# Fitting a helical minibinder to a hydrophobic patch

How do you cover a patch of oily side chains when most of them sit on loops, with charged residues close by? A binder has to shield the patch from water without crowding it or burying an unpaired charge. That is the problem posed by our target, a DUF192 domain-containing protein from Candidatus Hadarchaeia.

Here is the target: MGPRFPGKWKLIDSTTGTVIARRVGLADGFGSRFRGLMLRKRFPRGEALFFDFKKPGRNSVHMFFVRFPIDLLYLDSSFRVVEVRSYLRPWQLHRSRVVSRYLVELPAGTVSRLGVGLGHKIRLEKRF

And here is our starting minibinder, 75 residues long: YEVTEEERRAAREYARGSVEEFKRLAAESSHEAAITHLAEKFMGELDDLPPPLIDVVVGDLQRRFDALLKELQAQ

Co-folded model of the target and the binder:
């Protein structure tokens, strides 16, 4: 199993120029999404998980066995924020209200702290 | 939607049964395999329930599993 956070990517809010996270784990398989945060003790500031659902749809997220709250950004195929859920708590379920293609999982409070909002354009940028 | 006392009792039994299932699966394989299986089962069984009932069931599950997993991770 390779590292969850290889350090190759940063996540940027292109609308504001803000760096959202400097350590982004890319999850492109079904199992990676469900296992990414389960049983972890912490989710430090500056980290993110980025997941590609592969096709647009209304997607569900569960927090079973997750020990801390998180923020969610649902993105459309053009990397625009189409839905925000702040402070999703352990053991809660969330189903997106709109069609989305990508999901960003962030430490709780990141969205409010950095002012990431609906319609913002998100970008993954490869680090050196 | 009002959650009945019968539904509350069923939720408590569901949570108790889920801990028993976790212990069995964990003994047969691993903690990681057990939680992966159970998370998928919970998603499939709870997603279509009325939200107030989901809240009751999830509350019971969280209470039991938080205590159990804390003990297991304390070494």
């Amino acid at each position: 199993m390779g590292p969850r956070f290889p350090g190759k990517w940063k996540l940027i809010d292109s609308t504001t120029g803000t760096v959202i996270a400097r350590r982004v784990g890319l999850a492109d398989g079904f199992g990676s999404r469900f296992r990414g945060l389960m049983l972890r003790k912490r989710f430090p500031r500056g980290e993110a998980l980025f997941f590609d659902f592969k096709k647009p749809g209304r997607n569900s997220v569960h927090m079973f066995f997750v020990r801390f709250p998180i923020d969610l950004l649902y993105l459309d195929s053009s990397f625009r924020v189409v839905e925000v859920r702040s402070y999703l708590r352990p053991w809660q379920l969330h189903r997106s209200r709109v069609v989305s293609r990508y999901l960003v999982e962030l430490p709780a409070g990141t969205v409010s702290r950095l002012g990431v909002g609906l319609g913002h354009k998100i970008r993954l940028e490869k680090r050196f | 939607y009002e959650v009945t006392e019968e539904e509350r009792r069923a939720a408590r039994e569901y949570a108790r049964g889920s801990v028993e299932e976790f212990k069995r699966l964990a003994a047969e394989s691993s903690h990681e395999a057990a939680i992966t299986h159970l998370a998928e089962k919970f998603m499939g069984e709870l997603d279509d329930l009325p939200p107030p009932l989901i809240d009751v069931v999830v509350g019971d599950l969280q209470r039991r599993f938080d205590a159990l997993l804390k003990e297991l991770q304390a070494q």

The binder's second and third helices face the target's M38, L39, F64, F65, W91 and L93. Each round compares a variant with the running best, initially this design. Every structure and binding effect here is computed, not measured.

## Round 1: T36S + F65V

Incorporating T36S + F65V is predicted to reduce affinity sharply. Binder T36, on helix 2, only grazes target R35 and M38, while binder F65, on helix 3, rests against the target's own F65 and W91. The variant cannot be placed reliably on the target. Losing the aromatic ring is a plausible cause, but we cannot separate the two mutations.

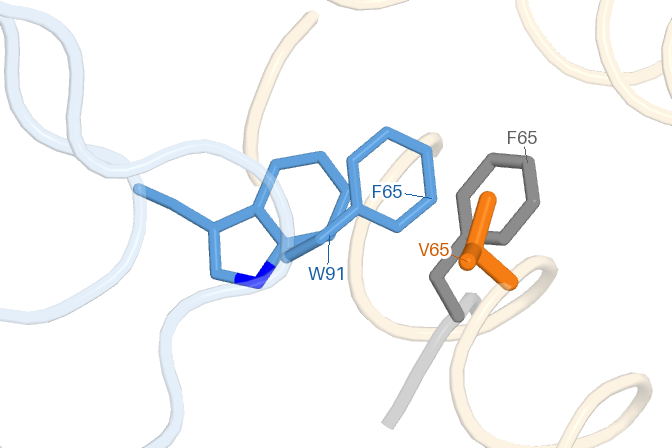
Binder mutation F65V, with the old side chain in gray, the new one in orange, and target F65 and W91 in blue. Each close-up shows one of several predicted models, with close polar atoms joined by dashes; only those that persist from model to model count as bonds in the text.

## Round 2: Q73D

In the Q73D variant, predicted recognition of the target improves over the running best. On helix 3, glutamine's hydrogen bond to target R67 becomes a salt bridge from aspartate. Pairing the charges presumably outweighs a lost contact between binder L69 and target F65. We carry Q73D forward.

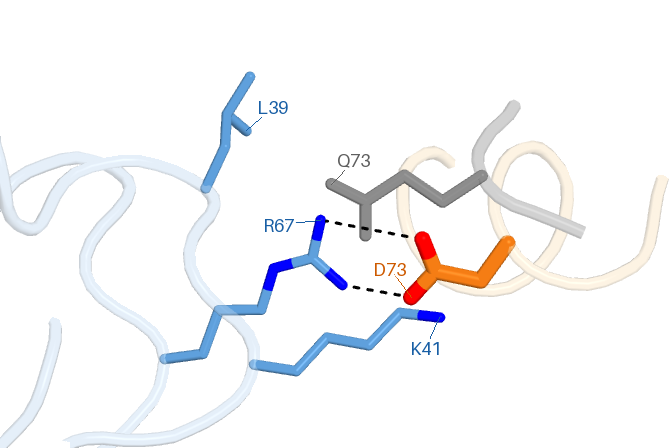
Q73D with target L39, K41 and R67.

## Round 3: A39D

A39D against the running best: the advantage in modelled binding goes to the running best. This helix 2 alanine nestles against target F64 and F65. Aspartate meets target M38 instead, and binder M43 loses target L93. A carboxylate is costly to strip of water, so it probably suits this oily spot poorly.

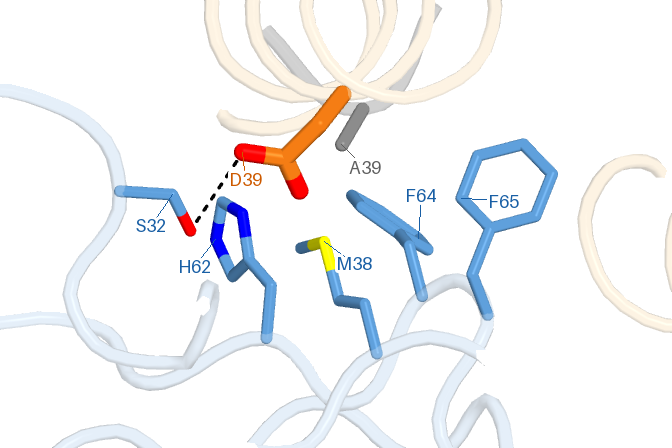
A39D among target S32, M38, H62, F64 and F65.

## Round 4: I54L

Incorporating I54L is expected to leave affinity about the same. Either isomer reaches from helix 3 to target L93, so the swap looks conservative, although binder M43 loses its own contact with that leucine. We keep isoleucine.

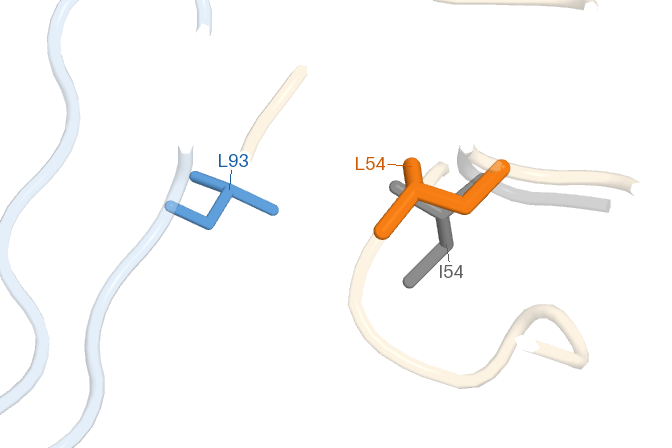
I54L beside target L93.

## Round 5: I35F

In the I35F variant, computed recognition roughly equals that of the running best. Isoleucine, on helix 2, touches target M38, L39 and F65; phenylalanine keeps the last two. Meanwhile binder A39 picks up target M38, and binder L69 lets go of target L39. The ring seems merely to redistribute contacts, and we leave it behind.

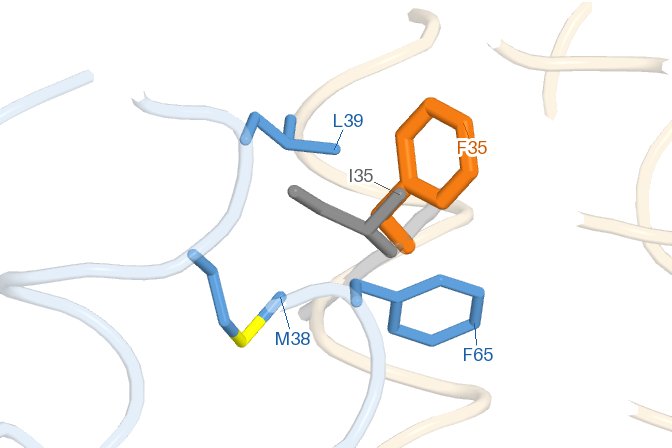
I35F with target M38, L39 and F65.

## Round 6: F42V + F65Y

F42V + F65Y against the running best: predicted binding favors the running best by a wide margin. Binder F42, on helix 2, spans target F64, F65 and W91, whereas valine reaches only F64. Binder L38 also loses target F65. The new tyrosine keeps its predecessor's partners, so suspicion falls on F42V, though the added hydroxyl could also carry a cost.

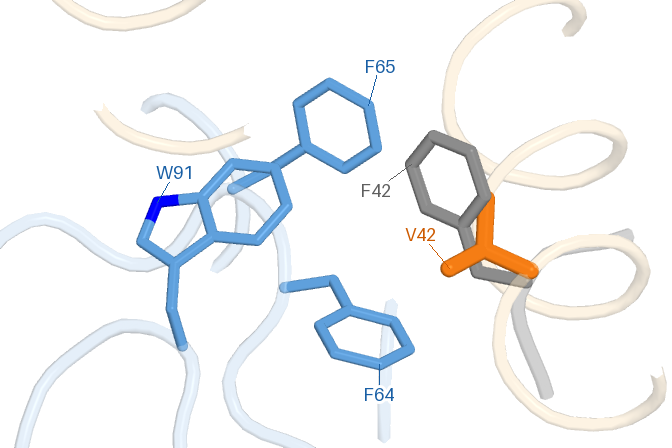
F42V facing target F64, F65 and W91.

## Round 7: M43V

Incorporating M43V makes little difference to predicted affinity. Methionine stretches from helix 2 to target S60, H62, F64 and L93. The shorter valine retains H62 and F64, while binder E40 gains target F30. Methionine's full reach appears dispensable.

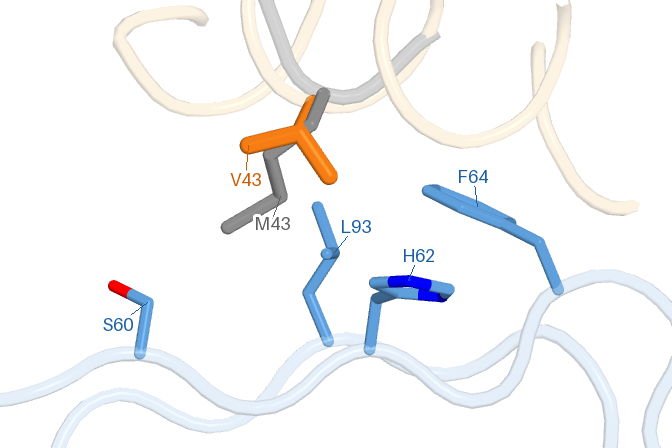
M43V with target S60, H62, F64 and L93.

## Round 8: M43Q

In the M43Q variant, modelled recognition is on a par with the running best. Glutamine is similar in length to methionine but polar, and it only brushes target S60, H62 and F64. We can infer that close packing here contributes little.

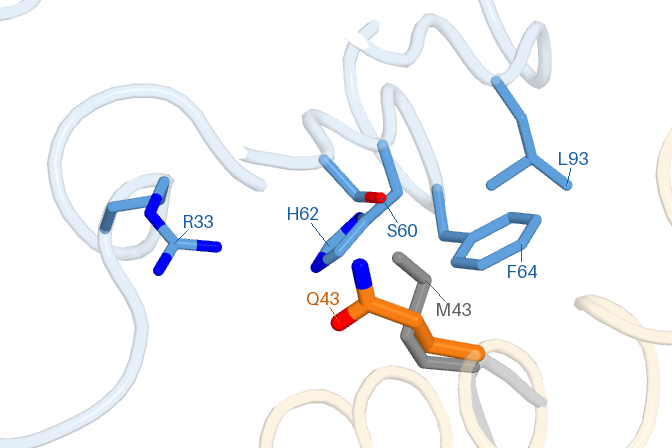
M43Q with target R33, S60, H62, F64 and L93.

## Round 9: M43Y

M43Y against the running best: a tie in predicted binding. Tyrosine lies against target S60 and H62, giving up F64 and L93. Branched, polar and aromatic replacements thus fare alike, which suggests a tolerant position. Methionine stays.

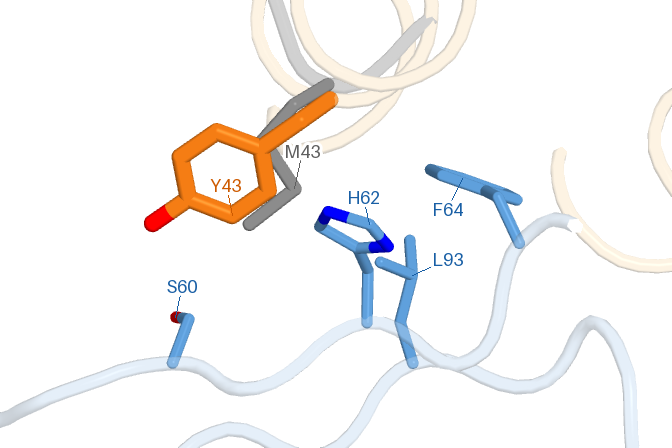
M43Y alongside target S60, H62, F64 and L93.

## Round 10: L69Q

Incorporating L69Q is not expected to shift affinity appreciably. Leucine, on helix 3, touches target L39, while glutamine leans on target R67. Binder E32 now contacts target L39 and forms a salt bridge with target R35, perhaps compensating. We retain leucine.

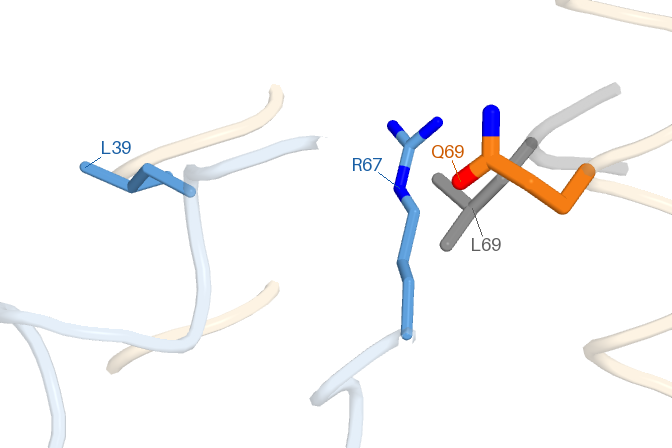
L69Q with target L39 and R67.

## Round 11: A39L

In the A39L variant, predicted recognition is far poorer than in the running best. Leucine keeps alanine's partners, target F64 and F65, and adds F34, M38 and H62. Further contacts appear elsewhere, but binder M43 loses target S60, and both M43 and I54 lose target L93. The larger side chain may wedge the surfaces apart. Notice that touching more residues need not mean fitting better.

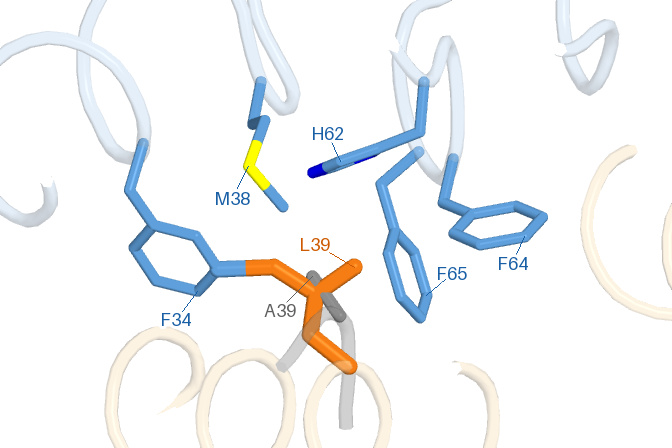
A39L among target F34, M38, H62, F64 and F65.

## Round 12: I35A

I35A against the running best: advantage to the variant in computed binding. Alanine gives up target M38 but holds L39 and F65. Binder F22, on helix 1, now reaches target F65, and binder L69 meets target R67, although binder M43 and I54 ease away from target S60 and L93, respectively.

A small residue may let the binder settle differently. Since phenylalanine is tolerated here, though, this is no simple penalty on size. We carry I35A forward with Q73D.

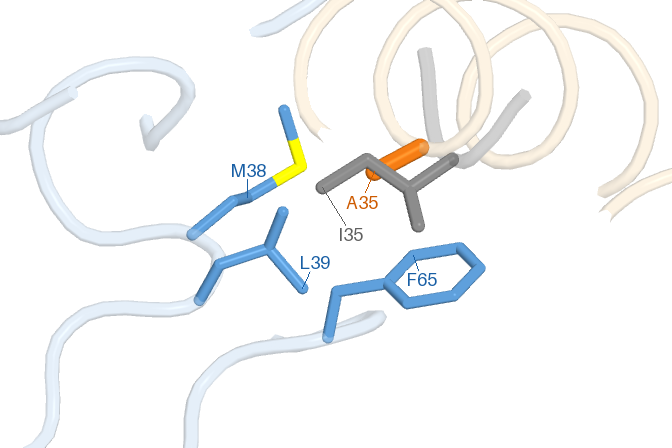
I35A with target M38, L39 and F65.

## Round 13: V58A

Incorporating V58A leaves modelled affinity essentially unchanged. Alanine, like valine, touches target W91 from helix 3, and binder L46 gains target F64. Valine's extra methyl groups seem to add little, but removing them offers no clear gain, so valine stays.

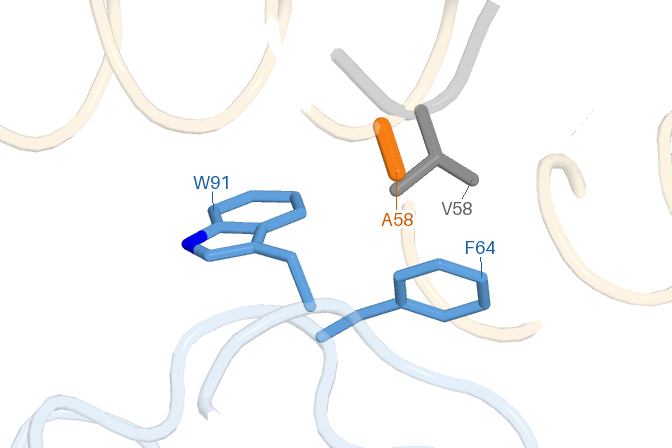
V58A near target F64 and W91.

## Round 14: H31N + I54Y

In the H31N + I54Y variant, recognition is predicted to be much poorer than in the running best. Beforehand, binder H31 on helix 2 just skims target L39, and binder I54 is only lightly in touch with target L93. The variant yields no trustworthy bound arrangement, so contacts cannot explain the loss or assign it to either mutation.

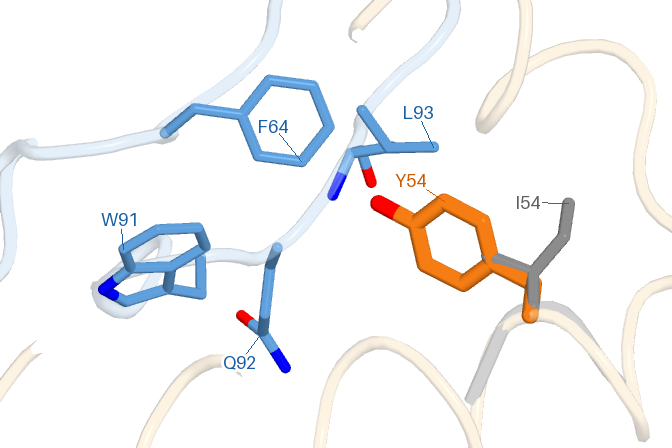
I54Y, with the variant laid onto the earlier design's pose, near target F64, W91, Q92 and L93.

## Round 15: E40Q

E40Q against the running best: predicted binding comes out even. Glutamate, on helix 2, hardly reaches target S32, and glutamine finds no lasting partner. The charge apparently matters little here, and the running best stands.

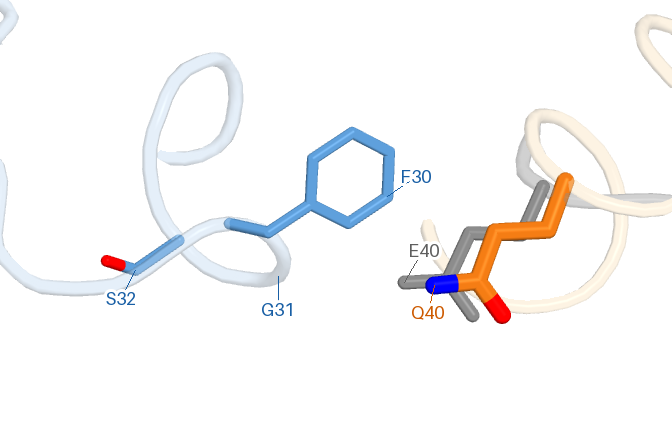
E40Q near target F30, G31 and S32.

## Round 16: E40Q + I54F

Incorporating E40Q + I54F is predicted to boost affinity. Phenylalanine sits against target L93, which isoleucine only grazes. Binder Q40 and T36 both engage target F34, and binder A39 gains target M38. In exchange, binder M43 loses target H62, and binder V58 loses target W91.

Because E40Q alone ties, the gain seems to need I54F, though the two may cooperate. Tyrosine differs from phenylalanine by just a hydroxyl, but it comes paired with H31N in round 14, so we cannot blame that group. We keep E40Q + I54F.

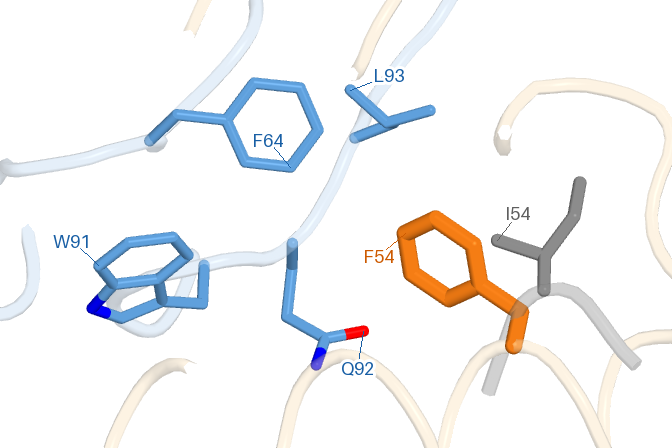
I54F with target F64, W91, Q92 and L93.

## What this target wants

The best design overall carries I35A + E40Q + I54F + Q73D. It is predicted to bind far better than the start, with a confidently modelled interface.

Here is its sequence: YEVTEEERRAAREYARGSVEEFKRLAAESSHEAAATHLAQKFMGELDDLPPPLFDVVVGDLQRRFDALLKELDAQ

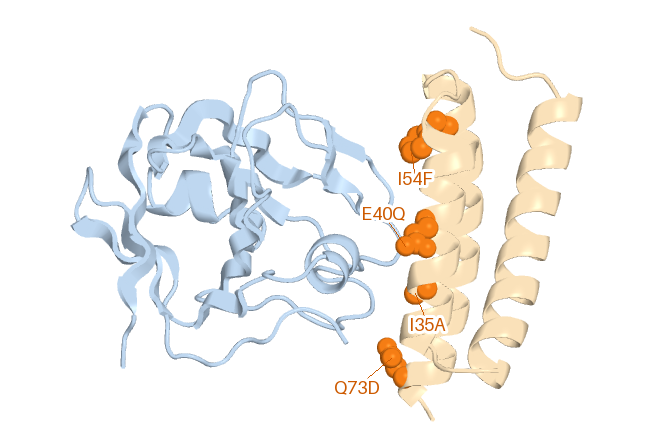
The whole final complex, with the target in pale blue, the binder in pale orange, and side chains that differ from the start as orange spheres.

The predictions favor an aromatic center: binder F42 and F65 against target F65 and W91, with F42 also covering target F64, and binder F22, L38, L61 and Q62 in support. Along helix 2, they favor alanine at binder positions 35 and 39. Around that center, they prefer aspartate at binder position 73 to pair with target R67, and phenylalanine at 54 against target L93, together with glutamine at 40 against target F34. Binder positions 43, 58 and 69 tolerate the replacements tried.

They argue against negative charge or bulk at binder position 39, and against the pair H31N + I54Y. They also caution against shrinking either central phenylalanine to valine, although that evidence comes only from double mutations.